Reading substitutions in a minibinder against AmpD

The target is AmpD from Desulfovibrionaceae, an N-acetylmuramyl-L-alanine amidase and negative regulator of AmpC. The site lies toward its C-terminal end, where short helices, a strand and loops present many acidic side chains alongside a few aromatic and aliphatic ones. Nothing here is measured in a lab: every structure and every outcome is a computed prediction.

The target sequence is: MALQVDMVVVHCSDSTWGDAAVIDQWHKERKWKGIGYHGVILNGLRTSHGEYDPTIDGLLESGRPLDEIGAHCKGYNSRSVGICMIGRDHFTESQHEALVRNLMDLLRHFKLDPDAVYGHYELDDHKTCPNMDMDLIREKLWEMWA

The starting design, a helical binder of 92 residues, is: NLMFFAMRALQSRKNSKEVKKRFKEIGGFSEKELKKIYKFIIRNRREIRKKAEEFFKKNPKFDPKSEKDVKKFFKYILKETLKLMKKEKKKR

This is the structural model for those sequences.
């Protein structure tokens, strides 16, 4: 059964490092099925002790297939795609560029518009995730929307 | 662009106090009710955008500097939001 997507939800990892494989491990350690996001945007640091790698700063890694229901936003999982930014309250320029680019791709794919993009905090009163001003993100998407 | 500014006025978190204040003046809602109404508005952006589009189509001479016109806009949005909230409740 295909996931019927009418929302894209942006998250952060609440870490200063990581990637899709690490998030999958963290979610399994919490007794979850594995990664709940559909995509992860890296910041250049895969491990806490490694060196910054600019070739993966802004890299999109796959999580769950886009046609599977995620586990990232209570009450919205069955109608949304979840994209996670590696970070807590600071994100690189490459990550911002990658986020906007990948959001545009998702919106085109699902035939949505920038008003379908939400931050987790907009849908859950107990969250600040992704610690980004989603009004500004939607404004940028609208500027690019021709 | 009038639509862009209208949507920002309704759905930007920095404007939440002003939106709730205007709704309270229209309908006399409790704080709990105002929070619920506002939450619906910010969580249903596309549906609310459609209602704003309908309003401006019906009100082509809308003046954003006219308090009368701005009050008319907020009354329309509140009415349409309450209707949408009733529809969602029935779907549960």
């Amino acid at each position: 059964m295909a996931l019927q997507v009418d929302m894209v939800v942006v998250h952060c990892s609440d870490s200063t490092w990581g990637d899709a494989a690490v998030i999958d491990q963290w979610h399994k350690e919490r007794k979850w099925k594995g990664i709940g996001y559909h995509g992860v945007i890296l910041n250049g640091l895969r491990t806490s002790h490694g060196e910054y790698d600019p070739t993966i700063d802004g890299l999109l890694e796959s999580g769950r297939p886009l046609d599977e229901i995620g586990a990232h936003c209570k009450g919205y999982n069955s109608r949304s795609v979840g994209i996670c930014m590696i970070g807590r309250d600071h994100f690189t320029e490459s990550q911002h560029e990658a986020l906007v680019r990948n959001l545009m791709d998702l919106l085109r794919h699902f035939k949505l518009d920038p008003d379908a993009v939400y931050g987790h905090y907009e849908l859950d009163d107990h969250k600040t995730c992704p610690n980004m001003d989603m009004d500004l993100i939607r404004e940028k998407l609208w500027e690019m929307w021709a | 662009n009038l639509m862009f500014f209208a949507m920002r006025a309704l759905q930007s978190r920095k404007n939440s106090k002003e939106v709730k204040k205007r709704f309270k003046e229209i309908g006399g809602f409790s704080e709990k009710e105002l929070k619920k109404i506002y939450k619906f508005i910010i969580r249903n952006r596309r549906e609310i955008r459609k209602k704003a589009e309908e309003f401006f189509k019906k009100n082509p001479k809308f003046d954003p500097k006219s308090e009368k016109d701005v009050k008319k806009f907020f009354k329309y949005i509140l009415k349409e939001t309450l209707k949408l909230m009733k529809k969602e409740k029935k779907k549960r």

At the outset, the binder's Arg8 and Ser12 meet the target's Glu139 and Asp135. Lys39 and Arg43 on the binder's third helix reach the target's Asp125, while Arg45, Arg46 and Arg49 on its fourth helix face Glu122, Asp113 and Asp115. Each trial alters the best design so far, called the template, and is compared with it. Substitutions are always in the binder.

The first trial changes Arg46 to Trp. This arginine forms a salt bridge with the target's Asp113 and rests against Asp115 and Ala116. Is the variant predicted to bind more strongly? No, it appears to bind far more weakly, and the template stays. No reliable complex emerges, so there are no new contacts to read. A bulky, neutral indole probably makes a poor replacement for a flexible positive side chain between acidic residues.

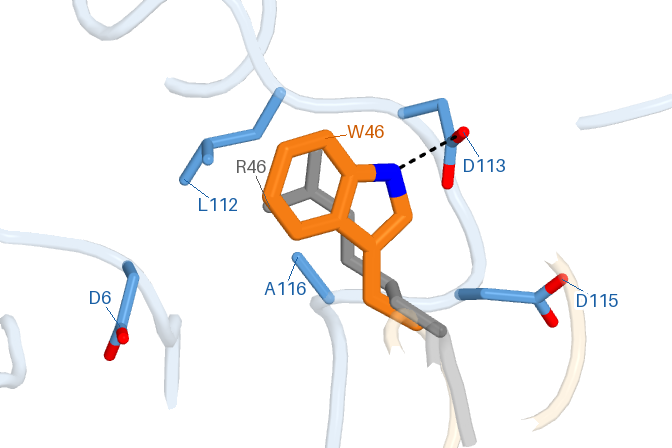
Arg46 to Trp near the target's Leu112, Asp113, Asp115 and Ala116, with the old side chain gray, the new one orange and target residues blue. Throughout, dashed lines are the polar contacts of just the one model drawn; only those that persist from model to model count as bonds in the text.

The next trial pairs Ser12 to Asp with Asn44 to Leu, both in loops. Ser12 hydrogen-bonds to the target's Asp135, and Asn44 only grazes Tyr118. Should the pair be carried forward? No, it seems to undermine predicted binding severely, leaving the binder without a convincing placement. Repulsion between the new aspartate and the target's Asp135 is plausible, but the leucine may contribute too.

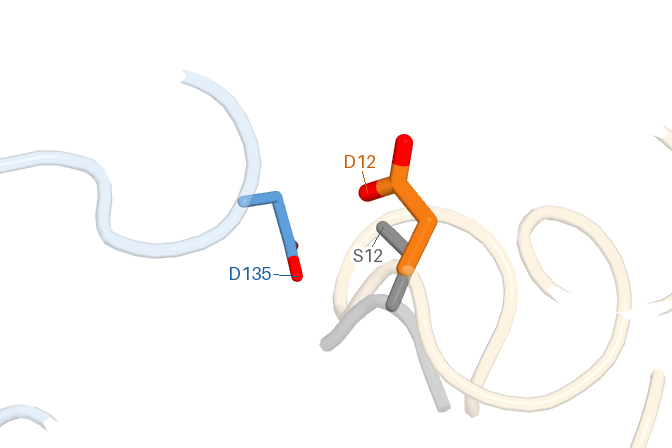
Ser12 to Asp beside the target's Asp135.

Now Arg8 to Trp comes with Lys39 to Met. The old residues form salt bridges with the target's Glu139 and Asp125, respectively. Is there any predicted benefit? None; the pair is a large liability and is dropped. Trp8 finds no lasting contact, Met39 merely brushes Glu122 and Asp125, and the binder's Arg45 loses its bridge to Glu122. Elsewhere, the binder's Lys14 and Lys35 pair with Asp133 and Asp125, and its Arg13 hydrogen-bonds to the backbone of Tyr121. These gains apparently cannot offset removing positive charge from an acidic interface, though neither substitution can be blamed alone.

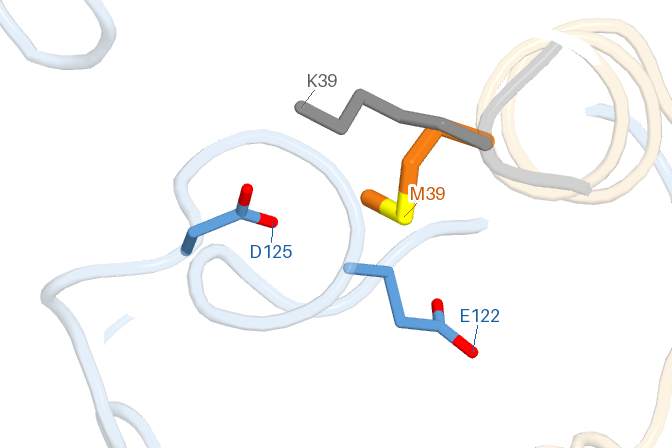
Lys39 to Met near the target's Glu122 and Asp125.

Consider Met3 to Ile in the first helix together with Lys20 to Leu in the second. Neither old residue keeps contact with the target. Would the pair be expected to raise or lower binding? Raise it, most likely, and this variant becomes the template. The new residues also stay off the target, while the binder's Arg46 adds packing against Asp113. The hydrophobic replacements might settle the binder's own helices, but the contacts do not establish a cause or divide the credit.

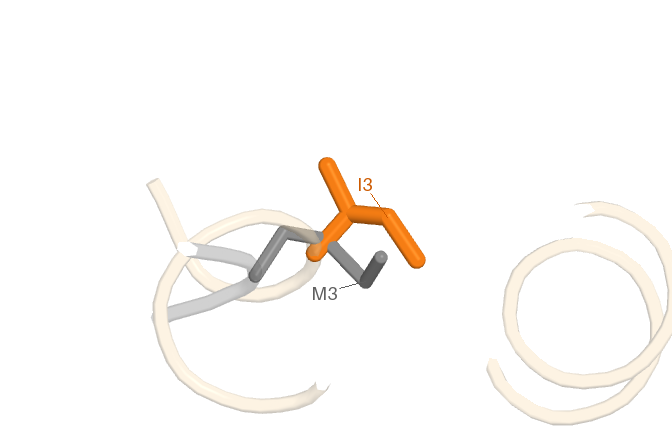
Met3 to Ile, with no target residue close enough to be drawn.

Val70 to Ala shortens a side chain in the fifth helix that has no regular contact with the target. True or false: this makes the design a weaker binder in the prediction? False; its modelled binding hardly shifts, and the template keeps valine. Alanine also stays clear of the target, and the fold seems to tolerate the smaller residue.

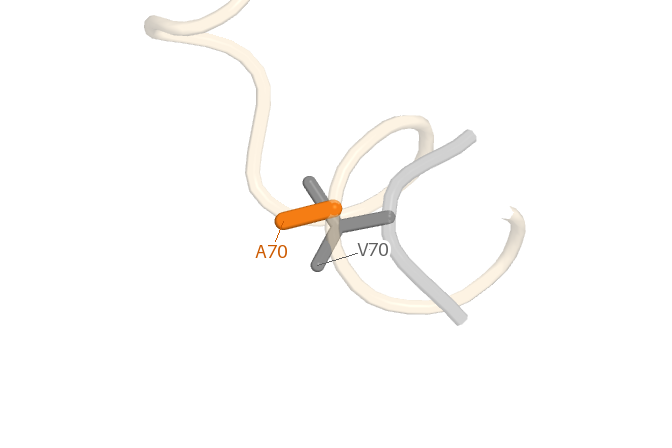
Val70 to Ala, too far from the target for any of its residues to be drawn.

Ile42, in the third helix, lightly touches the target's Tyr118. How would you characterise the impact of Ile42 to Leu on the bound state? The computed bound state is essentially unaltered, so isoleucine stays. Leucine makes the same glancing contact, as might be expected from an isomer of similar size and hydrophobicity.

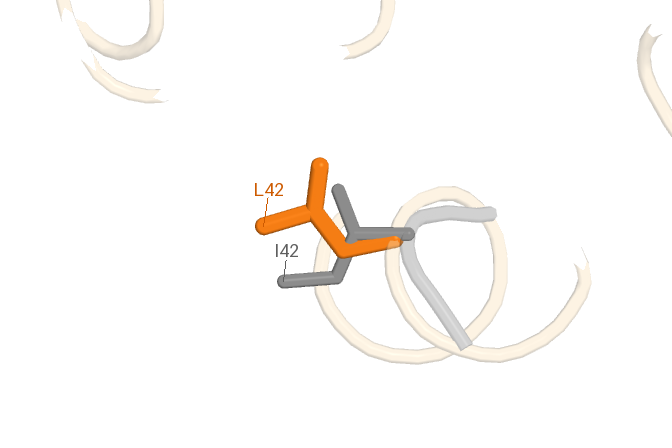
Ile42 to Leu, shown without any target residue nearby.

Gln11 sits in the first helix, just within reach of the target's Asp135. Is the Gln11 to Ser variant predicted to bind more strongly? Yes, it appears to, and it becomes the template. Serine itself still only skims Asp135, but other binder residues rearrange. Arg8 now packs against Asp135, Arg13 trades a hydrogen bond from its own backbone to Asp135 for one to the backbone of Tyr121, and Arg45 switches its salt bridge from Glu122 to Asp115. The smaller side chain may give its neighbours room to seat better.

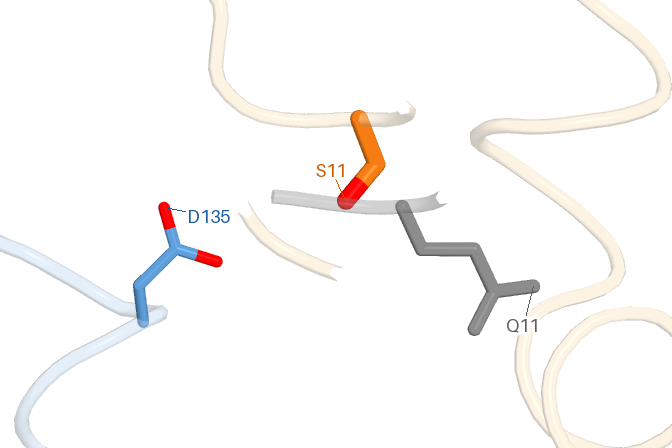
Gln11 to Ser beside the target's Asp135.

Arg49, in the fourth helix, forms a salt bridge with the target's Asp115 and lies against Trp142. Should Arg49 to Leu go into the template? No, it is predicted to damage binding badly, and no dependable bound arrangement is found. Leucine could in principle pack on a tryptophan, but it lacks arginine's reach and charge, which are probably what this spot requires.

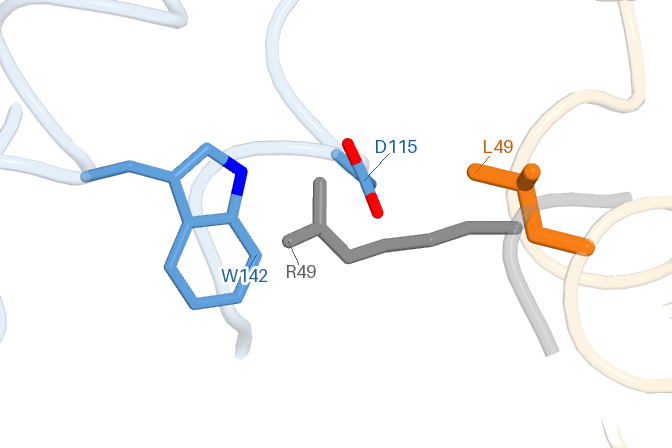
Arg49 to Leu near the target's Asp115 and Trp142.

The following trial changes Ile42 to Thr. In the current template, the isoleucine brushes the target's Tyr118 and Glu122. Is any binding benefit expected? Yes, there is a predicted benefit, and threonine joins the template. It touches the same residues just as lightly, so the contacts do not explain the gain. Since leucine made no difference, a smaller, more polar side chain may simply suit this edge beside a glutamate better than either hydrophobic one.

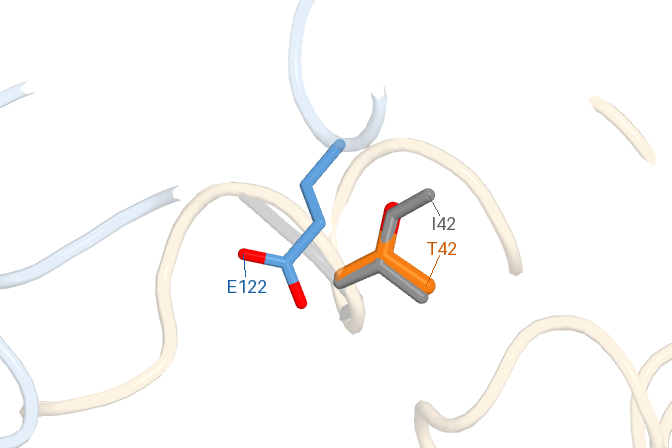
Ile42 to Thr near the target's Glu122.

With Arg49 to Gln, a neutral polar residue replaces the arginine that bridges to the target's Asp115 and packs on Trp142. Would this be expected to raise or lower binding? Lower it, most likely by a wide margin, so arginine stays. Again the complex cannot be modelled with confidence. Both a hydrophobic and a polar replacement fare poorly, suggesting that the position needs a long cation able to pair with the carboxylate while lying on the aromatic ring.

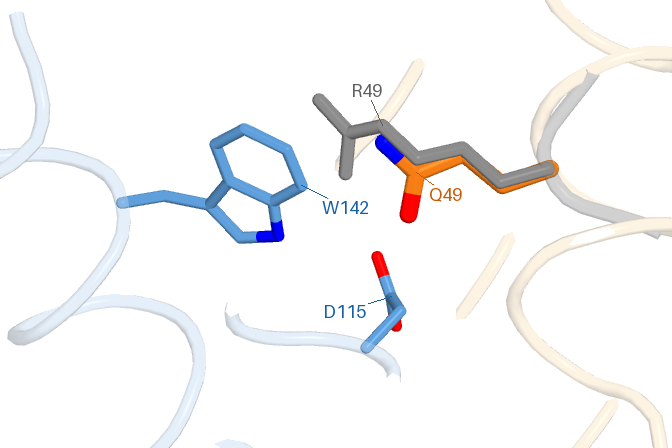
Arg49 to Gln, laid onto the earlier design's pose, with the target's Asp115 and Trp142.

Next come Phe4 to Ser and Lys35 to Val. In the template, Phe4 of the first helix packs against the target's Glu139 and Trp142, whereas Lys35 of the third has no settled partner. True or false: the pair weakens predicted binding? True, and greatly, so it is discarded. Neither new residue holds on to the target. The binder's Arg8 gains packing on Glu139, and its Arg45 swings from Asp115 back to Glu122. Losing the aromatic contact is the likelier cause, although an effect of the valine cannot be excluded.

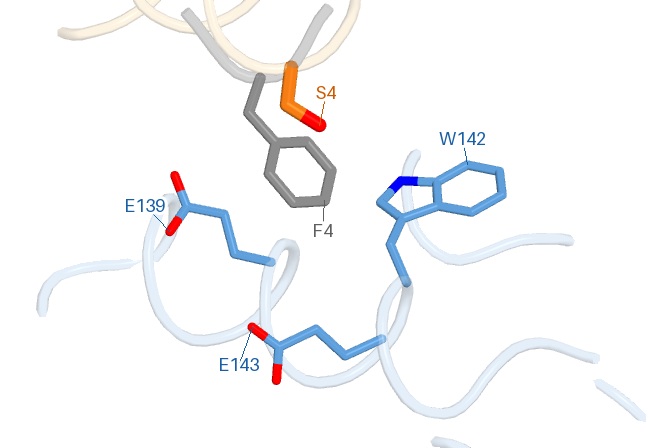
Phe4 to Ser near the target's Glu139, Trp142 and Glu143.

Phe4 to Trp enlarges the ring that rests on the target's Glu139 and Trp142. What does this do to the bound state? It is predicted to be destabilised, though less severely than in the previous trial, and phenylalanine remains. Tryptophan packs on the same residues, but the binder's Arg8 loses its packing on Asp135 and its Arg43 loses a hydrogen bond to the backbone of Leu123. The larger ring may nudge the binder out of position, which would make fit as important as aromatic character.

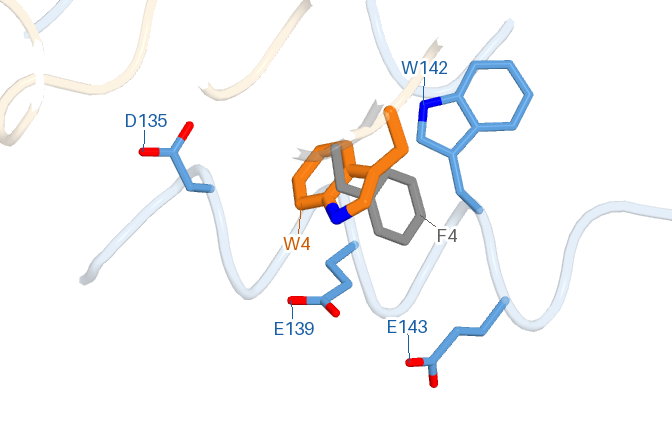
Phe4 to Trp among the target's Asp135, Glu139, Trp142 and Glu143.

Another trial combines Phe4 to Lys with Arg45 to Glu. Phe4 lies on the target's Glu139 and Trp142. Arg45 bridges to Asp115, hydrogen-bonds through its backbone to Tyr118, and packs against both of these and against the similarly charged Arg138. Is this variant predicted to bind more strongly? No, it appears far weaker, with no trustworthy pose, and the template stands. Glutamate might ease repulsion from the target's Arg138, but it would also face Asp115 and Glu122, while lysine gives up the ring at position 4. Either change could account for the loss.

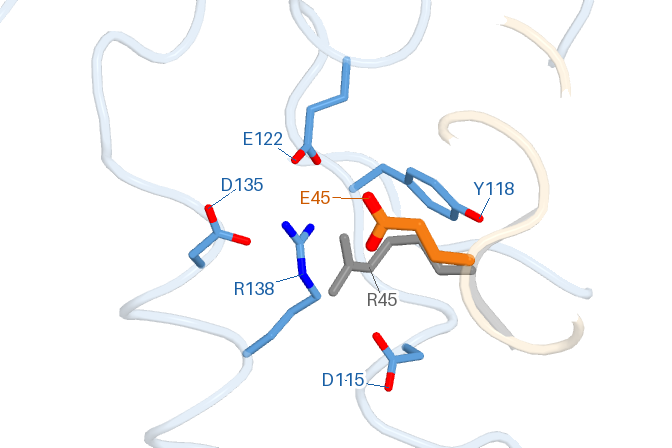
Arg45 to Glu, laid onto the earlier design's pose, with the target's Asp115, Tyr118, Glu122 and Arg138.

Now take Arg13 to Glu with Arg43 to Lys. Arg13 packs on the target's Tyr121 and hydrogen-bonds to its backbone. Arg43 bridges to Asp125, packs on Leu123, hydrogen-bonds to that leucine's backbone, and uses its own backbone to bond with Tyr118. Should the pair be adopted? No, it seems to undermine computed binding heavily. Glu13 falls out of contact. Lys43 keeps the Tyr118 bond and the packing, but loses the salt bridge and the bond to Leu123. The binder's Phe4 and Arg8 also stop packing on Glu139 and Asp135, though its Lys14 gains a bridge to Asp133. Lysine probably cannot reproduce the guanidinium's network, and an added acid may be unwelcome on this surface; the two effects are not separated.

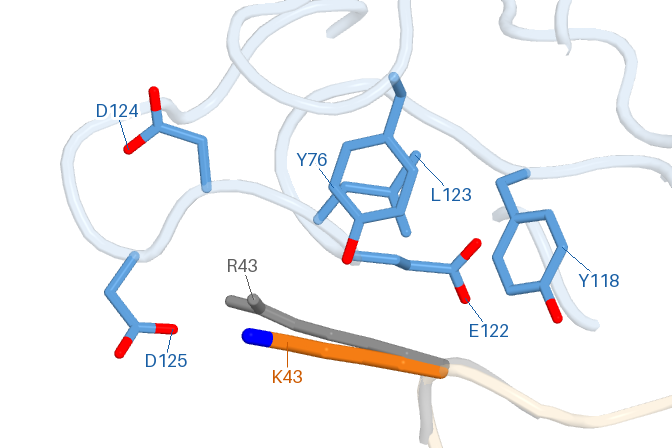
Arg43 to Lys near the target's Tyr118, Glu122, Leu123 and Asp125.

Arg13 to Lys is then tried with Phe56 to Leu. Arg13 holds the target's Tyr121 as before, and Phe56, in the fourth helix, makes no sustained target contact. Is any benefit predicted? No benefit and no harm, so the template is unchanged. Neither new residue engages the target. Unless the leucine compensates, the Tyr121 contacts appear dispensable, which suggests that the previous loss came from reversing the charge at 13, altering Arg43, or both.

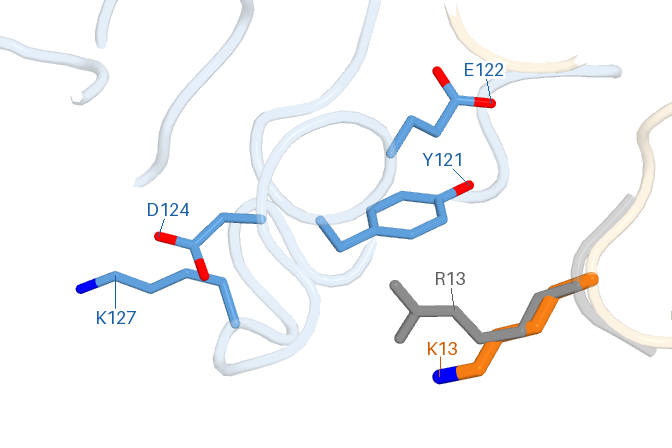
Arg13 to Lys near the target's Tyr121, Glu122, Asp124 and Lys127.

Glu25 to Lys reverses a charge in the second helix, at a residue with no stable target contact. Would it be expected to raise or lower binding? Neither; it would likely leave binding about the same, and it is not kept. Lysine finds no partner, and the hydrogen bond from the binder's Ser12 to Asp135 disappears at no evident cost. Extra positive charge seems to do little this far from the target's acids.

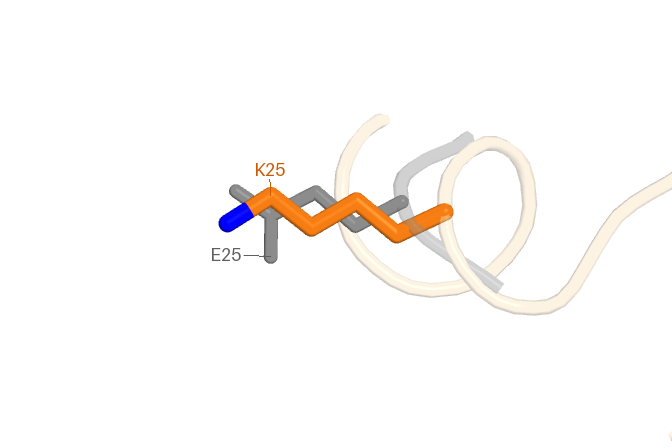
Glu25 to Lys, with no target residue near enough to appear.

The best design overall carries Met3 to Ile, Gln11 to Ser, Lys20 to Leu and Ile42 to Thr. It is predicted to bind far better than the starting design, with a confidently modelled interface.

Its sequence is: NLIFFAMRALSSRKNSKEVLKRFKEIGGFSEKELKKIYKFITRNRREIRKKAEEFFKKNPKFDPKSEKDVKKFFKYILKETLKLMKKEKKKR

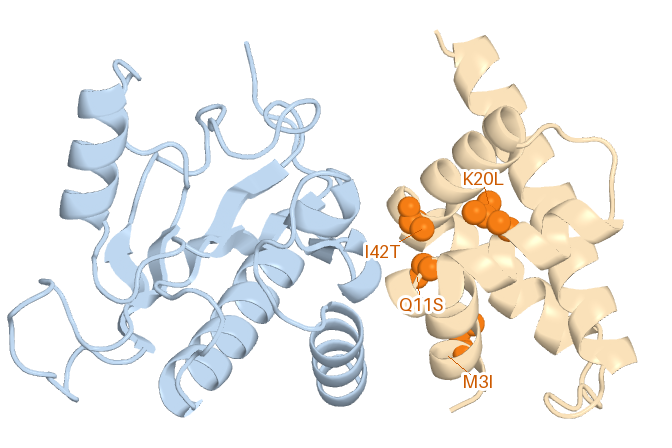
The whole final complex, with the target pale blue, the binder pale orange and the side chains that differ from the start as orange spheres.

For this target, the predictions favor long positive side chains placed directly against its acids. The clearest cases are the binder's Arg46 at Asp113 and Arg49 at Asp115 and Trp142. Arg8 at Glu139, Lys39 and Arg43 at Asp125, and Arg45 at Asp115 and Tyr118 also appear to carry the interface, although each was changed only as part of a pair. Position 4 seems to want a ring the size of phenylalanine against the target's Trp142.

Around that core, the predictions favor serine at 11, threonine at 42, and the combination of isoleucine at 3 and leucine at 20, none of which makes a substantial target contact. They argue against neutral replacements for the central arginines, against extra bulk at 4 and, less certainly, against acidic residues at 12, 13 or 45, where the binder faces a surface that is already negatively charged.